A nanobody on the strand face of an SH3-like domain

The surface this binder covers is one face of a small, strand-rich domain. Its middle is mildly greasy, acidic and basic side chains are scattered around it, and a short helix lies at one edge. The domain belongs to a histone acetyltransferase Rv0428c-like SH3 domain-containing protein from Actinomycetes. The binder is a nanobody, a single antibody domain that reaches its target mainly through three loops, CDR1, CDR2 and CDR3. The structures here, like the changes in binding, are a computational model's predictions, not observations. Residues are numbered sequentially along each chain.

Target sequence: MYVVRITPADAGARVSIRRRVAGPLPLTDVVGELLSWTDHCLTIRTRDGSIVRVAETDLVAGRRVPPQPVRRSSSEQAAGQTEANPQ
Starting nanobody: QVQLVESGGGLVRPGGSLRLSCAASGSSFIMDIMGWYRQAPGKQRELVARIFISGRAKYADSVKGRFTISRDNAKNAVYLQMNSLKPEDTAVYYCNAMSFTGRELSYWGQGTQVTVSS

In the starting model, Phe100 of CDR3 packs against target residues Leu35, Ser36 and Thr43, while Phe52 of CDR2 covers Ala11, Gly12, Glu33 and Leu35. Around them, binder Arg56 pairs with target Asp10, and binder Arg50 and Lys58 both pair with target Glu33. Binder Ile33 and Asp32, in CDR1, meet Leu35 and Ser36, and Ser54 reaches the helix edge at Ala9 and Ala11. Each variant below is built on the running best, which at first is this design.

The first variant makes one edit in CDR1, I33M. It is inferior by the score, and the running best stays as it is. Ile33 packs on the target's Leu35; in the shifted pose Met33 has no steady contact with the target. The lost greasy contact probably accounts for some of the drop.

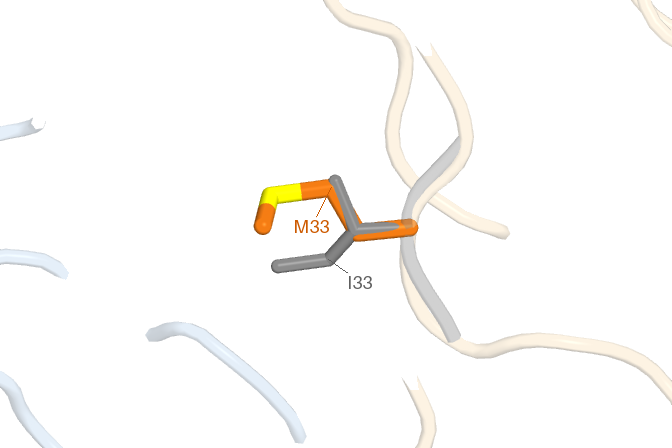
I33M, with the old side chain in gray and the new one in orange; no target residue is close enough to be drawn. These views use one predicted model apiece and draw its polar contacts as dashes; the description keeps to bonds found in a majority of the models.

Next come two edits together, R50L in CDR2 and F100L in CDR3. This variant is predicted to bind far more weakly and is set aside. The model gives no placement it trusts, so the new contacts are unknown. At risk are Arg50's salt bridge with target Glu33 and Phe100's packing on Leu35, Ser36 and Thr43. Leucine cannot carry the charge, but the pair does not show which edit does the harm.

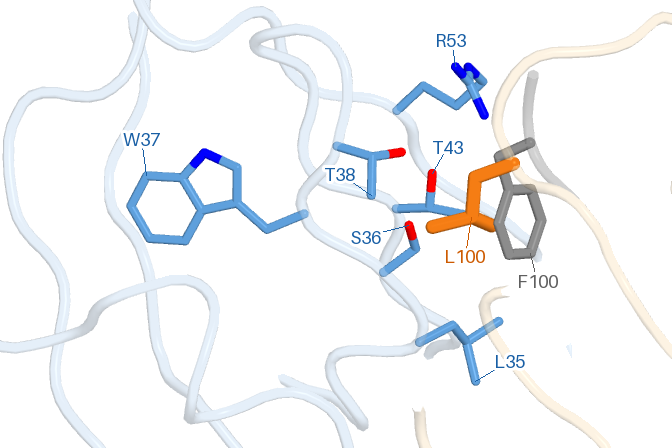
F100L laid onto the earlier design's pose, with target residues Leu35, Ser36, Thr38, Thr43 and Arg53 among those drawn.

F100N tests the CDR3 position alone. By the score it is far inferior, and Phe100 stays. Again no reliable pose emerges. Asparagine is smaller and polar, probably a poor replacement for an aromatic ring that rests partly on Leu35.

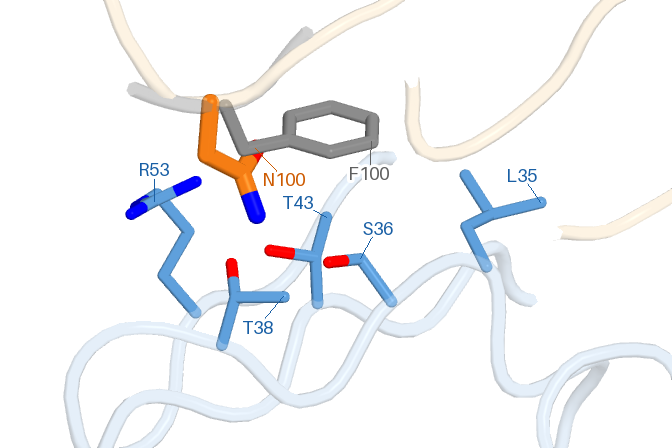
F100N laid onto the earlier design's pose, near target residues Leu35, Ser36, Thr38, Thr43 and Arg53.

The same position then receives a longer polar side chain, F100Q. The predicted binding is again much weaker, and the edit is not kept. The model cannot place this variant with confidence either. Glutamine's extra length over asparagine does not rescue the position, which suggests that polarity is part of the problem.

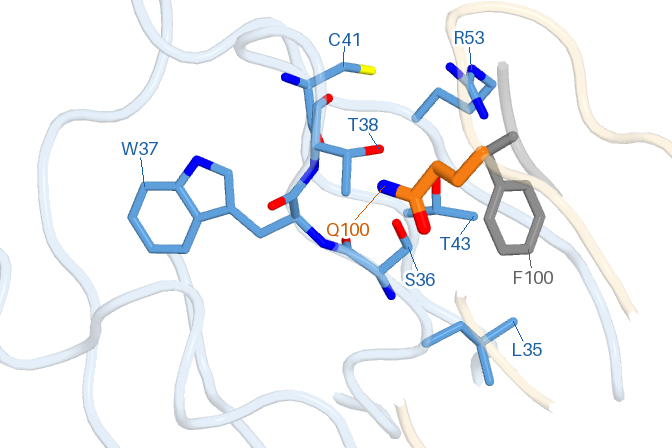
F100Q laid onto the earlier design's pose, with Leu35, Ser36, Cys41 and Thr43 among the target residues drawn.

R50Y returns to CDR2 with a single edit. The variant is far inferior by the score, so Arg50 remains. Arg50 forms a salt bridge with target Glu33, although it also sits near the like charge of target Arg45. Tyrosine offers bulk and an aromatic ring but no positive charge, and losing that charge beside Glu33 is a likely cost. The new pose is too uncertain to show more.

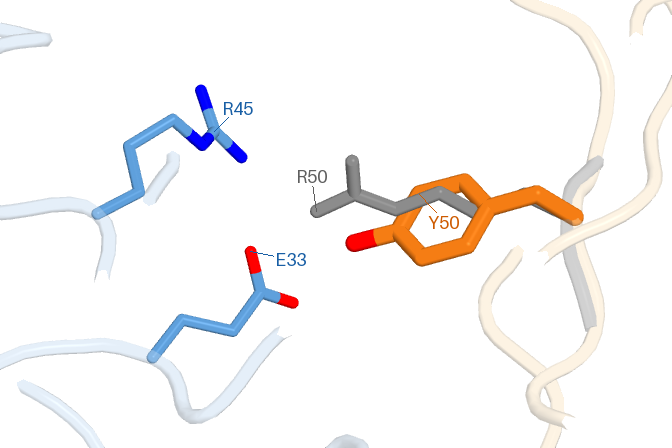
R50Y laid onto the earlier design's pose, with target residues Glu33 and Arg45.

Both positions change in the next variant, R50E with F100D. It is predicted to bind far more weakly, and neither edit is carried forward. Glu50 would bring a negative charge to a place where Arg50 pairs with the target's acidic Glu33, and Asp100 would put another where Phe100 packs. Both look unsuitable, but without a trusted pose their shares cannot be separated.

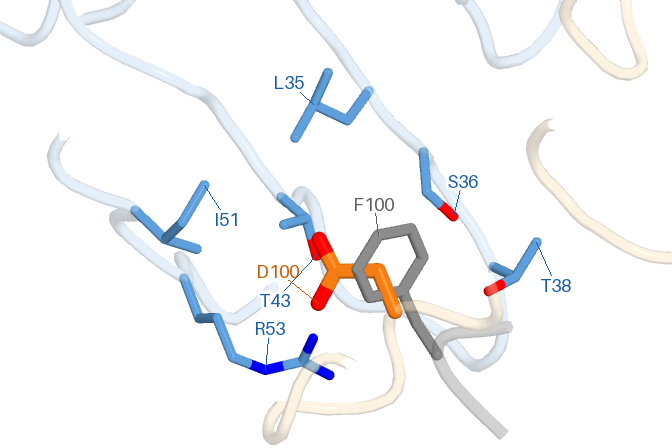
F100D laid onto the earlier design's pose, with Leu35, Ser36, Thr43 and Arg53 among the target residues drawn.

I53L is a subtle edit in CDR2, swapping one greasy side chain for another of the same size. This variant is superior by the score and becomes the running best, so Leu53 is carried forward. Ile53 has no steady contact with the target; Leu53 only grazes Thr38, and the binder shifts as a whole. So slight a touch does not explain the gain.

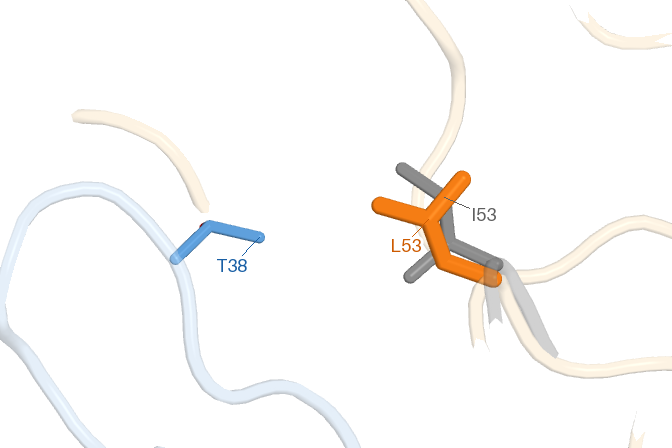
I53L, with the old binder laid onto the new pose, beside target residue Thr38.

Still in CDR2, R56L replaces a charged side chain with a greasy one. The result is predicted to be much weaker binding, and Arg56 is retained. Arg56 has a salt bridge with target Asp10 and packs on Gly12 and Ala13, despite lying near the like-charged Arg64. Leu56 keeps only the packing on Gly12. Losing the charge pair with Asp10 is the most likely reason for the fall.

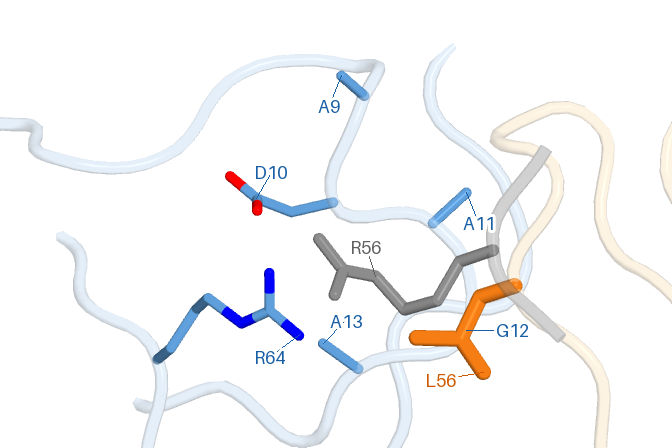
R56L, with target residues Ala9, Asp10, Ala11, Gly12, Ala13 and Arg64.

Two edits follow, S54H in CDR2 and M98L in CDR3. Together they are predicted to bind more tightly, and both join the running best. Ser54 touches Ala9 and Ala11 and hydrogen-bonds to the backbone of Ala11. His54 moves to the helix edge, packing on Pro8 and Ala9 and hydrogen-bonding to the backbone of Pro8. Met98 packs on Thr82, near the end of the target chain, whereas Leu98 has no steady contact. The larger surface of His54 may help, but the pose shifts and the edits are not tested apart.

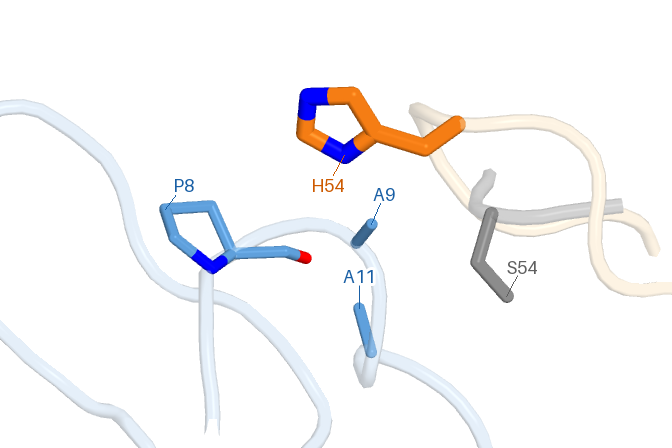
S54H, with target residues Pro8, Ala9 and Ala11.

T101Q and L105Y both fall in CDR3. By the score this variant is about level with the running best, which stays unchanged. Thr101 hydrogen-bonds to target Asp39; Gln101 merely brushes it. Position 105 has no steady target contact before or after. The weaker contact with Asp39 would suggest a loss, so the contacts do not explain the even result.

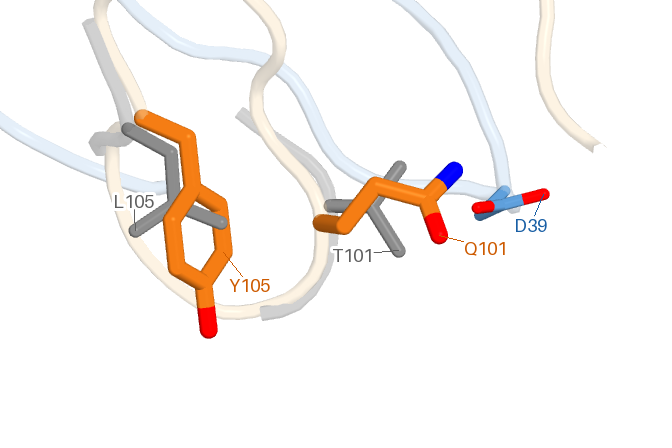
T101Q and L105Y, with target residue Asp39.

T101Q appears again, now with G102P beside it. This variant is superior by the score, and both edits are carried forward. Here Gln101 packs on target Asp39 and Cys41, in place of Thr101's hydrogen bond to Asp39. Pro102 skims Arg53 much as Gly102 does. Elsewhere, Asp32 loses its hydrogen bond to Ser36 and Arg50 again lies near Arg45. Gln101's broader packing may contribute, though the gain belongs to the pair.

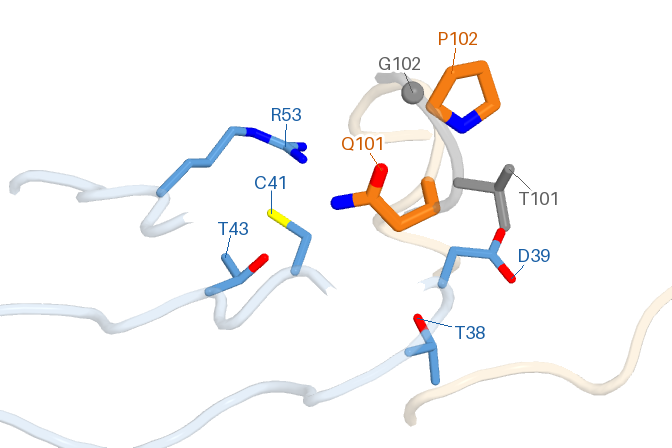
T101Q and G102P, with target residues Thr38, Asp39, Cys41, Thr43 and Arg53.

F52P in CDR2 is paired with R103L in CDR3. The variant is predicted to bind far more weakly, and the running best stands. Phe52 packs on target Ala11, Gly12 and Leu35, while Arg103 only skims Arg53. Proline is smaller and has no aromatic ring to cover that patch, a plausible cause, but the pose is unreliable and the edits come together.

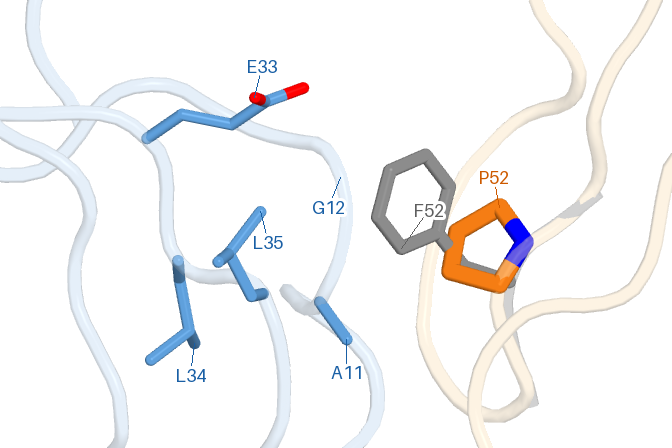
F52P laid onto the earlier design's pose, with target residues Ala11, Gly12, Glu33, Leu34 and Leu35.

F52L and R56P change two CDR2 positions at once. This variant too is far inferior by the score and is dropped. Leu52 stays greasy but gives up the ring, and Pro56 cannot replace Arg56's charge opposite Asp10. The second loss agrees with the earlier R56L result; how much F52L adds is unknown, as no trusted pose is available.

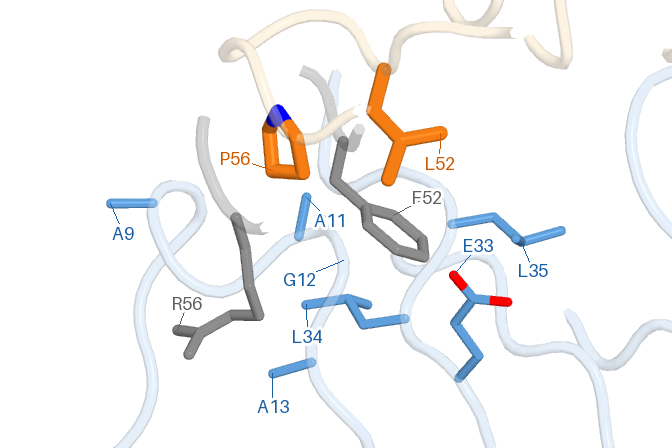
R56P and F52L, with Ala11, Gly12, Ala13, Glu33 and Leu35 among the target residues drawn.

L53F and F100W enlarge two side chains, one in CDR2 and one in CDR3. Predicted binding is much weaker, and Leu53 and Phe100 both stay. Trp100 is aromatic and greasy, so those qualities alone do not secure the position. Its extra bulk may fit poorly where Phe100 packs on Leu35, Ser36 and Thr43, but Phe53 could equally be at fault, and the pose is not dependable.

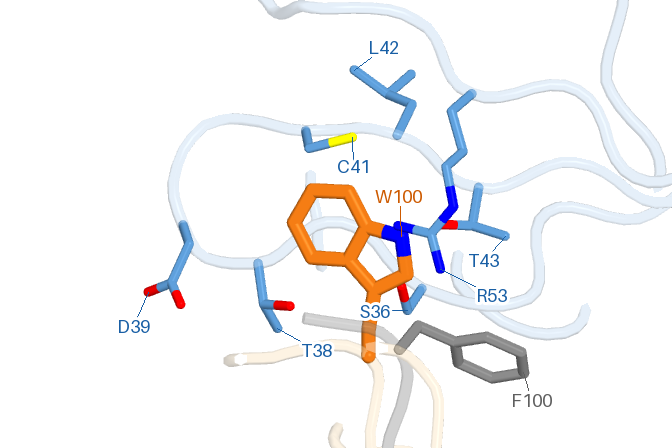
F100W laid onto the earlier design's pose, with Ser36, Asp39, Cys41, Thr43 and Arg53 among the target residues drawn.

F100L returns, this time with Q101P. The pair is far inferior by the score, and neither edit is kept. Leu100 still packs on Leu35 and Ser36 but loses Thr43, along with the hydrogen bond from the binder's own backbone to Arg53. Pro101 leaves Asp39 and Cys41 for Thr43 and Arg53. Leucine's smaller, ringless side chain probably covers less of the patch, though the proline may share the blame.

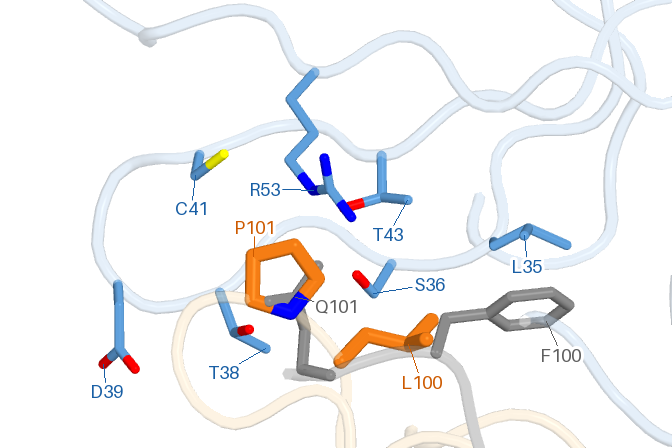
F100L and Q101P, with target residues Leu35, Ser36, Thr38, Asp39, Cys41, Thr43 and Arg53.

K58L in CDR2 is combined with P102Y in CDR3. This variant is predicted to bind far more weakly, leaving the running best in place. Lys58 forms a salt bridge with target Glu33 and both packs on Gly12 and hydrogen-bonds to its backbone; Leu58 just grazes Glu33. Tyr102 touches Arg53 as lightly as Pro102 does, yet Gln101 loses its packing on Asp39 and Cys41. A new salt bridge from binder Glu104 to target Arg45 does not make up the difference. The lost charge at position 58 is a likely contributor.

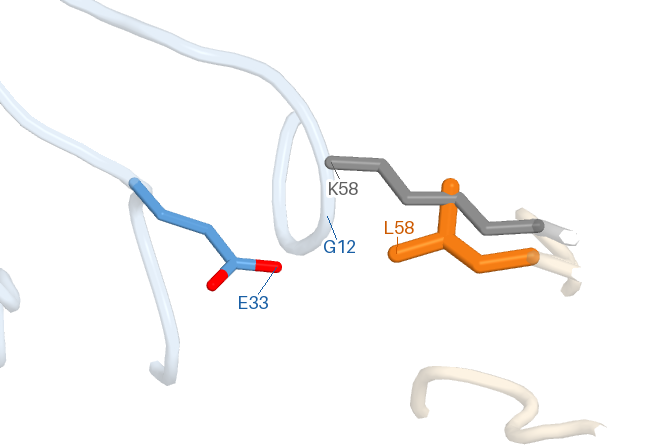
K58L, with target residues Gly12 and Glu33.

The overall best is therefore the running best that carries I53L, S54H, M98L, T101Q and G102P. It is predicted to bind far more tightly than the starting design, with moderate confidence in the modelled interface.

Final nanobody: QVQLVESGGGLVRPGGSLRLSCAASGSSFIMDIMGWYRQAPGKQRELVARIFLHGRAKYADSVKGRFTISRDNAKNAVYLQMNSLKPEDTAVYYCNALSFQPRELSYWGQGTQVTVSS

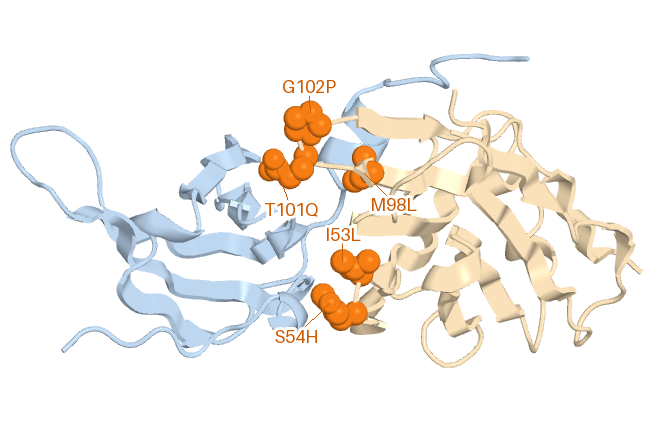
The whole final complex, target in pale blue and binder in pale orange, with the side chains that differ from the start as orange spheres.

What the predictions favor on this target is a greasy, aromatic centre ringed by well-placed positive charges. Position 100 carries much of the interface and favors phenylalanine: asparagine and glutamine each fail alone, while leucine, aspartate and tryptophan fail only in company, so the case against them is less certain. Phe52 also seems worth keeping over Ala11, Gly12 and Leu35, though its replacements were never tried alone. A greasy Ile33 suits Leu35 better than methionine does.

Among the charges, Arg56 opposite Asp10 has the clearest support. Lys58 beside Glu33 and Gly12 looks valuable, with the doubt that its only replacement came with a second edit. Arg50 should stay positive, since tyrosine alone is heavily penalized there, even though the final model no longer shows its salt bridge with Glu33 and leaves it near Arg45. At the edges, the predictions favor leucine at 53, histidine at 54 against Pro8 and Ala9, and glutamine at 101 against Asp39 and Cys41 when proline follows at 102. The benefits at 54 and 101 come from paired edits. The main things to avoid are polar side chains at position 100 and the loss of positive charge at positions 50 and 56.